Engineer: How does a small helical binder cover exposed nonpolar side chains while also suiting the charged and polar groups around them? That is the problem at this site on a bacterial DUF302 domain-containing protein.

The target sequence is: MPDLIIKDSQLSVEEVIEKLKEAVPNNKFGILHSYDIKQTLAGKGQVLAEECHVFEICNPVVAKNILEKDMNLASVLPCRISVYTMDGATKVGMASPTKHIAQLTDLDLSLIIDPVEQALINIVDQSIA

The starting minibinder is: PPGRITKEERPFVELVLRKMAPILADMRKNGATPKARDKMSILQGFVEMHSDAFAKYEAEENQ

The predicted pose of the binder on its target:
């Protein structure tokens, strides 16, 4: 599993975001917050040429299970999915939880994290379908 | 609606089932220890949460 999971789409950023908002609850997650990074940076006087949106994605049952086993993992939750433009394409990206979280704890959380990663991959795939 | 399992749902369901199999085997051999029960409870939570996908999978496997 690569450290970053990135997939391309010929859909617009807006179309991918619309599909993402549907896919998230279909996979039993919710969106806690979303960020328009280009807009935020522009409001602070910094110009970003590409679109960049970030979605904080959470399943509360899963989050509770993870934090009960190791509260230190609060520093890397919730999971995030990005939707951005690069090289003339829309891209959807996420950090692989199985690669990212496994190195941050001595606990074997694979029974929780592996299904979460598959569900997040499903969300990404459905957002570009 | 109940229907065919999607190409996205199938790998999720199969992953959960694949993780459950060795835990069930361990429980049959060594009993339902507290550690084995905790592992199974985690995976059963995913089964309950995604019960529609698991029902679709089971229906197709009986065909």
């Amino acid at each position: 599993m690569p450290d970053l999971i990135i997939k391309d789409s010929q859909l617009s950023v807006e179309e991918v975001i619309e599909k993402l908002k549907e896919a998230v609850p279909n996979n039993k997650f919710g969106i806690l917050h979303s960020y328009d990074i280009k807009q935020t940076l522009a409001g602070k006087g910094q110009v970003l040429a590409e679109e960049c949106h970030v979605f904080e994605i959470c399943n509360p049952v899963v989050a509770k299970n993870i934090l009960e086993k190791d509260m230190n993992l609060a520093s890397v939750l919730p999971c995030r999915i990005s939707v951005y433009t690069m090289d003339g394409a829309t891209k959807v990206g996420m950090a692989s939880p199985t690669k990212h979280i496994a190195q941050l704890t001595d606990l074997d959380l694979s029974l929780i994290i592996d299904p979460v990663e598959q569900a997040l991959i499903n969300i990404v795939d459905q957002s570009i379908a | 609606p109940p229907g065919r399992i999607t190409k996205e749902e199938r790998p999720f369901v199969e992953l959960v089932l694949r993780k459950m199999a060795p835990i069930l085997a361990d429980m049959r051999k060594n009993g339902a220890t507290p550690k084995a029960r905790d592992k199974m409870s985690i995976l059963q939570g995913f089964v309950e949460m995604h019960s529609d996908a698991f029902a679709k999978y089971e229906a197709e496997e009986n065909q």

Analyst: The binder lays two helices over the target's L111, I112, P115 and V116, with salt bridges to target K28, K69 and D114. Every structure and binding change here is a computed prediction, not a measurement. Each candidate is compared with the parent sequence, meaning the best design so far.

Engineer: Is the binder mutation F12I predicted to strengthen or weaken binding?

Analyst: It is predicted to weaken it. F12, in the first helix, rests against target P115, Q118 and A119. Isoleucine no longer reaches P115, and binder D52 loses its salt bridge to target K28. Aromatic rings stack well on proline, which may be what isoleucine cannot replace.

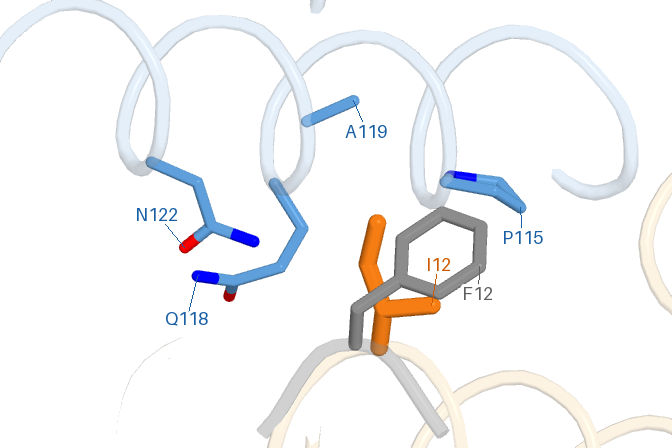
F12I beside target P115, Q118, A119 and N122, with the old side chain gray, the new one orange and target residues blue. Only one of the repeated predictions is pictured each time, with dashes for its possible hydrogen bonds; the text counts only contacts that most of the models share.

Engineer: Does F12D+H50N+D52E reduce the binder's hold on the target?

Analyst: Yes, the predicted hold is greatly reduced, and no reliable bound arrangement emerges. In the parent sequence, F12 covers target P115, while H50 and D52 meet target K28. Placing a charge against proline is plausibly costly, but no single mutation can be blamed.

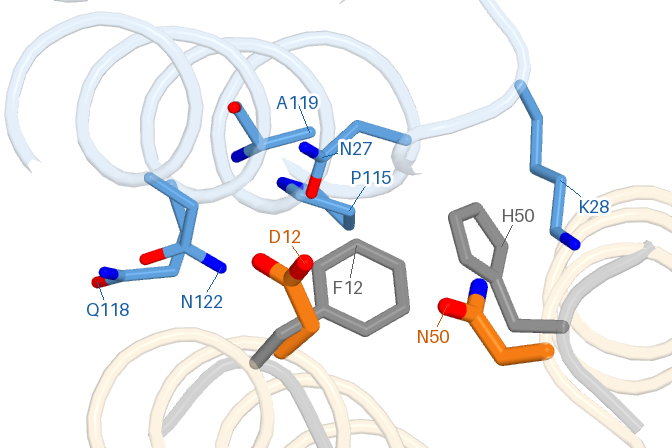
F12D and H50N, laid onto the parent sequence's pose, with target N27, K28, P115, Q118, A119 and N122.

Engineer: True or false: P11A strengthens binding.

Analyst: True, predicted binding improves, and A11 joins the parent sequence. Both proline and alanine only graze target Q118, and binder E8 now sits near the like charge of target D125, so the contacts don't explain the gain. Alanine may steady the first helix, since it has the backbone NH that proline lacks.

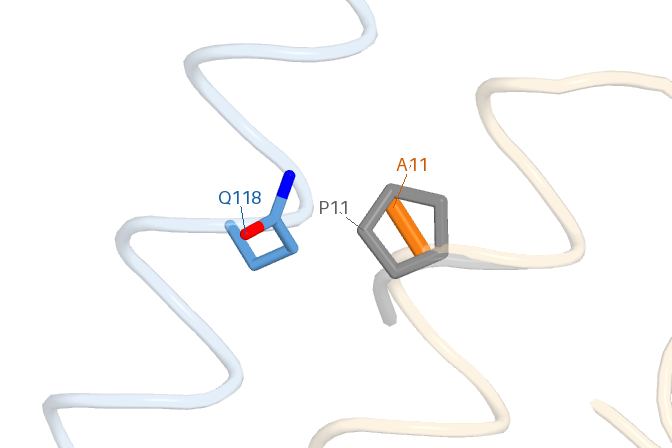
P11A beside target Q118.

Engineer: Is the F12Q+I23V+I42F candidate going to bind worse?

Analyst: Yes, far worse in the prediction, with no dependable placement on the target. The mutations remove the ring over target P115, shorten I23 beside target L111, and enlarge I42 against target L111 and I112. Any of these could spoil the nonpolar fit.

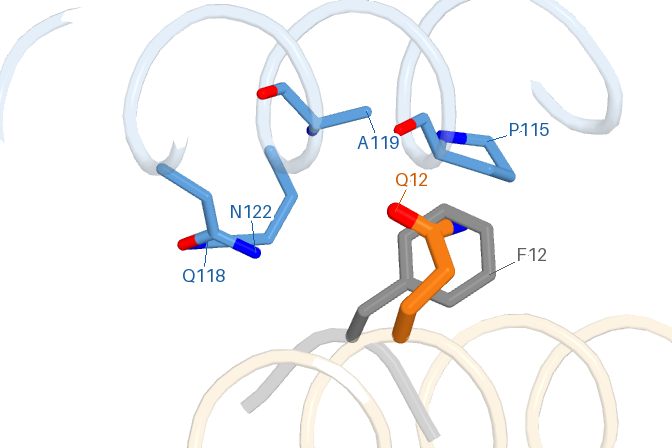
F12Q with target P115, Q118, A119 and N122.

Engineer: Relative to the parent sequence, is F12Y+L15I+I42M a tighter or a looser binder?

Analyst: Looser, as modelled. Each keeps its target neighbours: P115, Q118 and A119 for Y12; D114, P115 and Q118 for I15; L111 and I112 for M42. Elsewhere, binder A11 and M49 gain packing, but H50 leaves target N27 and the D52 salt bridge goes. Keeping the same neighbours apparently doesn't guarantee the same fit.

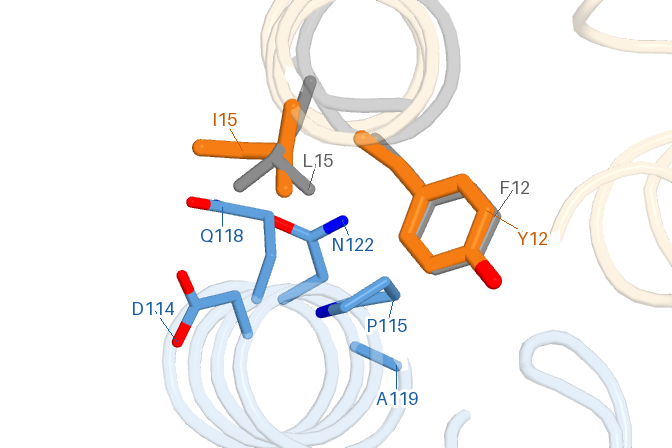
F12Y and L15I with target D114, P115, Q118, A119 and N122.

Engineer: Is R4E predicted to strengthen or weaken binding?

Analyst: Neither; predicted binding stays about the same, and R4 remains. This binder loop position makes no lasting target contact as arginine or glutamate, which probably explains why reversing its charge matters so little.

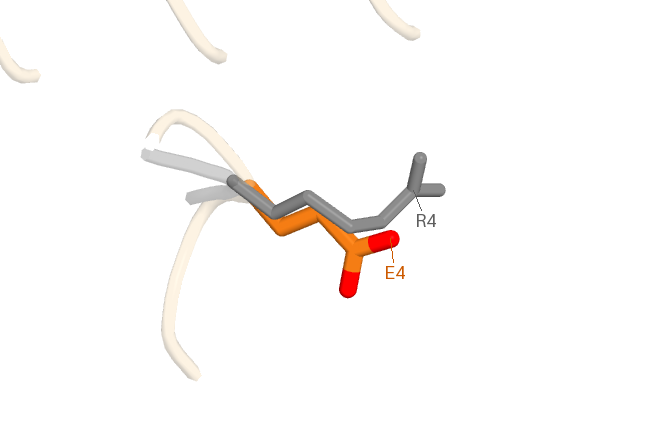
R4E, with no target residue close enough to draw.

Engineer: Does E8H reduce how well the binder holds on?

Analyst: No, the computed hold is essentially unaffected, so E8 stays. Histidine keeps this first-helix position's backbone hydrogen bond to target N122 and its packing against N122 and Q126. It also replaces the like-charge approach to target D125 with packing, while binder H50 loses target N27. Easing that repulsion brings no clear net benefit here.

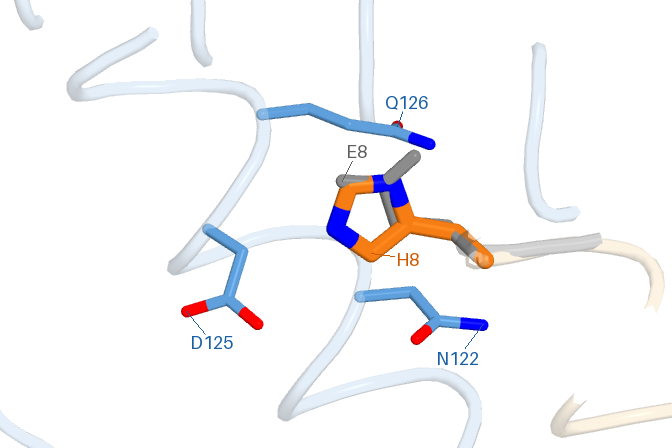
E8H with target N122, D125 and Q126.

Engineer: True or false: D38V strengthens binding.

Analyst: False; predicted binding gets weaker. D38, in the second helix, forms a salt bridge with target K69. Valine cannot pair with lysine and finds no stable contact of its own, so the missing charge pair is the likely cost.

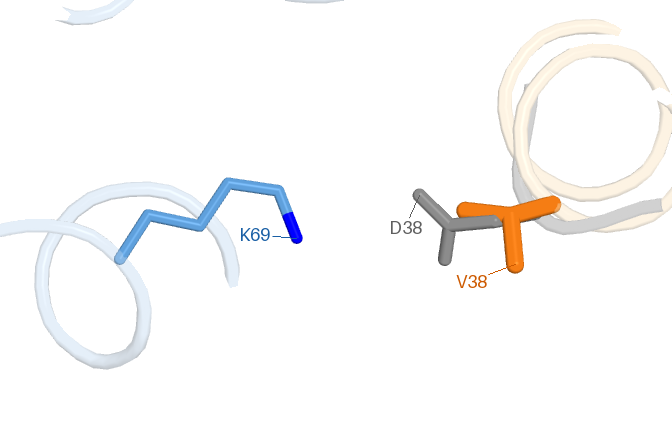
D38V beside target K69.

Engineer: Is M49W going to bind the target worse?

Analyst: Yes, it is expected to bind much worse. M49, in the second helix, only brushes target K28, N59 and V62. Tryptophan hydrogen-bonds to the K28 backbone and presses against K28, P60 and V61. Binder A11 also settles against target Q118, while H50 loses target N27. The added contacts don't explain the drop, though the bulky ring may shift how the binder sits.

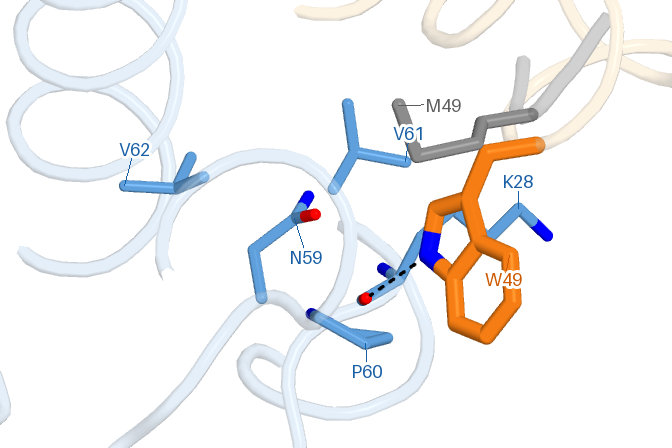
M49W with target K28, N59, P60, V61 and V62.

Engineer: Is M49Q tighter or looser than the parent sequence?

Analyst: Neither; predicted affinity roughly matches, and M49 is kept. Glutamine lies against target K28 and hydrogen-bonds to target N59. A flexible side chain of about methionine's size seems to suit this partly polar edge. Binder H50 loses target N27 here too, so that loss alone is unlikely to explain the tryptophan result.

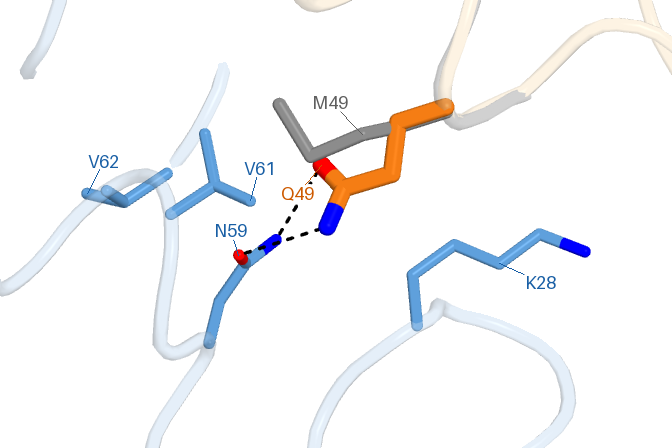
M49Q with target K28, N59, V61 and V62.

Engineer: Is V16Y+I23L+H50N predicted to strengthen or weaken binding?

Analyst: To weaken it greatly, leaving no trustworthy docked structure. In the parent sequence, V16 touches target P115, I23 touches target L111, and H50 meets target N27 and K28. Tyrosine may crowd the space valine fills, but the mutations' effects can't be separated.

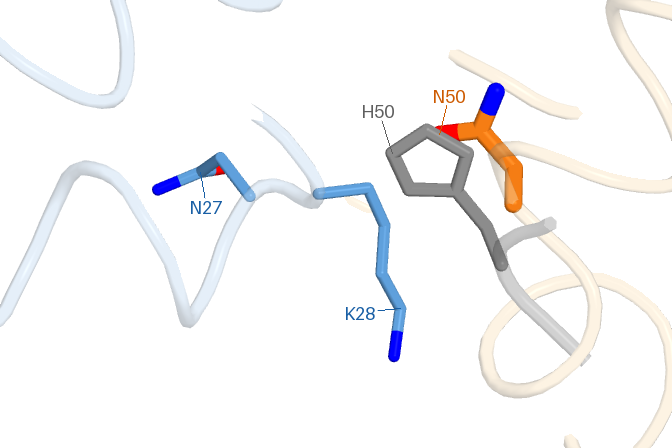
H50N beside target N27 and K28.

Engineer: Does F12V reduce the binder's hold?

Analyst: Yes, the modelled hold falls sharply. Valine keeps target Q118 but loses P115 and A119. Binder H50 also leaves target N27, and extra packing by A11 and M49 doesn't compensate. Together with isoleucine, this suggests that smaller side chains leave too much of the patch uncovered.

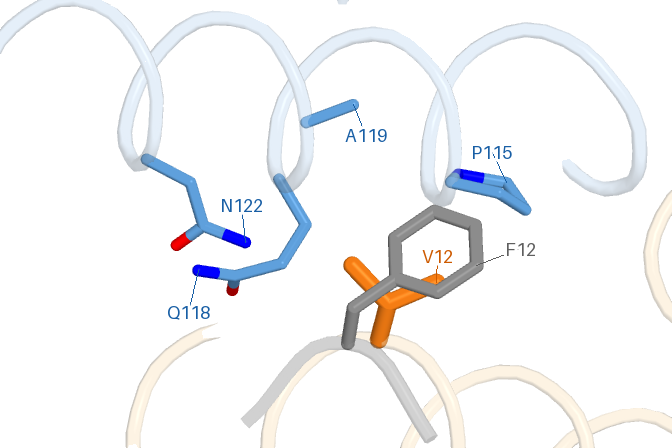
F12V with target P115, Q118, A119 and N122.

Engineer: True or false: F12Y on its own strengthens binding.

Analyst: False; computed binding weakens. Tyrosine still covers target P115, Q118 and A119. Binder M49 gains packing against target K28 and N59, while D52 loses its salt bridge to K28. An aromatic ring alone seems insufficient: the hydroxyl may be costly to bury, or may nudge the binder aside.

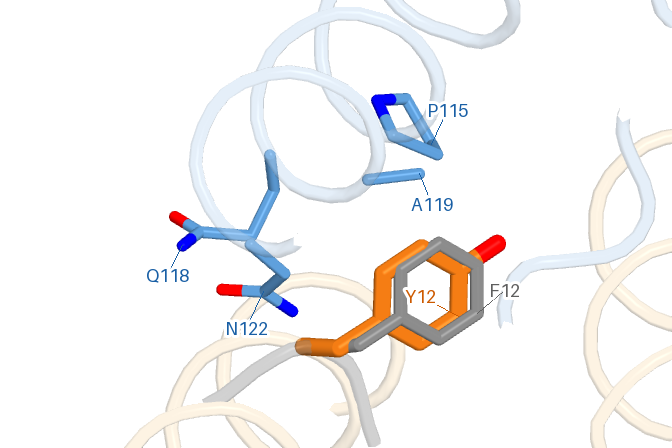
F12Y with target P115, Q118, A119 and N122.

Engineer: Is L43Y going to bind worse?

Analyst: Yes, far worse by prediction, and its position on the target becomes uncertain. L43, in the second helix, sits against target L111, which binder K19, I23, K39 and I42 also surround. That cluster probably has no room for a large ring with a polar tip.

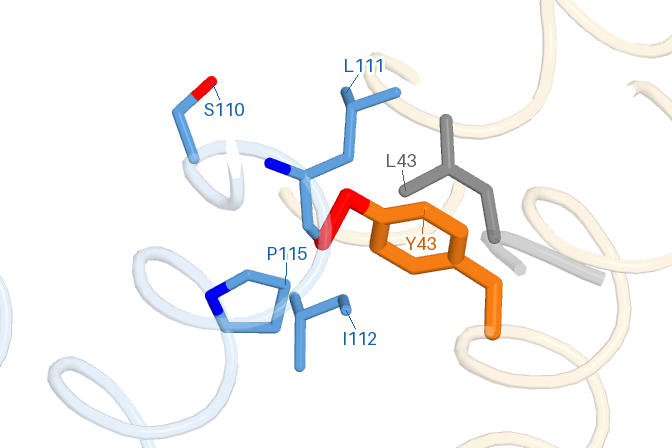
L43Y with target S110, L111, I112 and P115.

Engineer: Compared with the parent sequence, is E8Y+D38E+E48D tighter or looser?

Analyst: Tighter, as predicted, and it becomes the parent sequence. Y8 keeps the backbone hydrogen bond to target N122 and lies across N122, D125 and Q126 without glutamate's like charge. E38 preserves the salt bridge to target K69, position 48 has no persistent contact before or after, and H50 loses target N27. Tyrosine's broad face or glutamate's longer reach may help, but neither is isolated, and histidine at position 8 makes similar contacts without a gain.

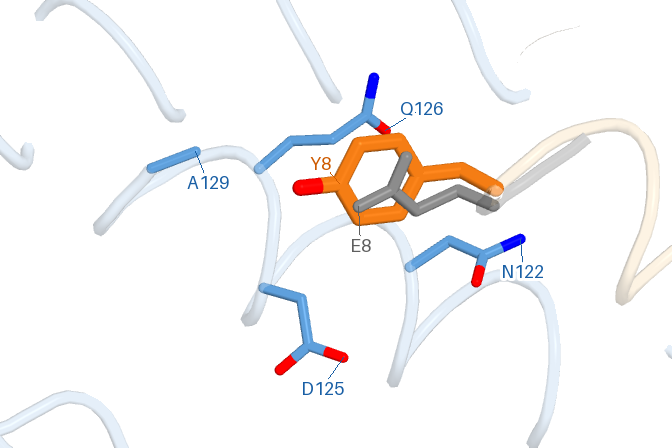
E8Y with target N122, D125, Q126 and A129.

Engineer: Is L43I predicted to strengthen or weaken binding?

Analyst: Neither; predicted binding is about level, so L43 stays. Isoleucine still meets target L111, although binder F46 loses touch with target V116. Unlike tyrosine, it matches leucine's size and nonpolar character, which probably explains the tolerance.

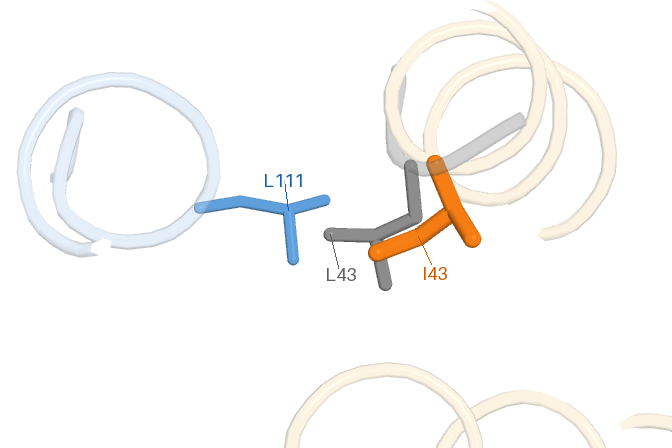
L43I beside target L111.

Engineer: Which design is best overall?

Analyst: The one carrying E8Y+P11A+D38E+E48D. It is predicted to bind far better than the starting design, with a confidently modelled interface.

Its sequence is: PPGRITKYERAFVELVLRKMAPILADMRKNGATPKAREKMSILQGFVDMHSDAFAKYEAEENQ

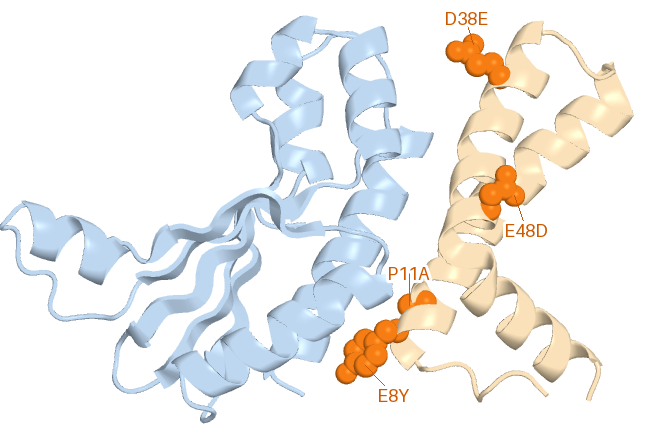
The final complex, with the target pale blue, the binder pale orange and the side chains changed by E8Y+P11A+D38E+E48D as orange spheres.

Engineer: What does this target want from a binder?

Analyst: The predictions favor a closely fitted nonpolar centre. Binder position 12 prefers phenylalanine over target P115, Q118 and A119, and position 43 suits leucine or isoleucine against target L111. Binder L15, V16, I23, I42 and F46 complete the packing, although their individual preferences remain unresolved.

Around that centre, they favor an acid at binder position 38 facing target K69, and the best design also pairs binder K19 with target D114 and binder D52 with target K28. On the binder, alanine beats proline at 11, methionine or glutamine suits 49, and tyrosine at 8 is favored in combination with E38 and D48. They argue against shrinking F12 or adding a hydroxyl to it, removing the charge at 38, and placing bulky rings at 43 or 49, even when a ring adds contacts.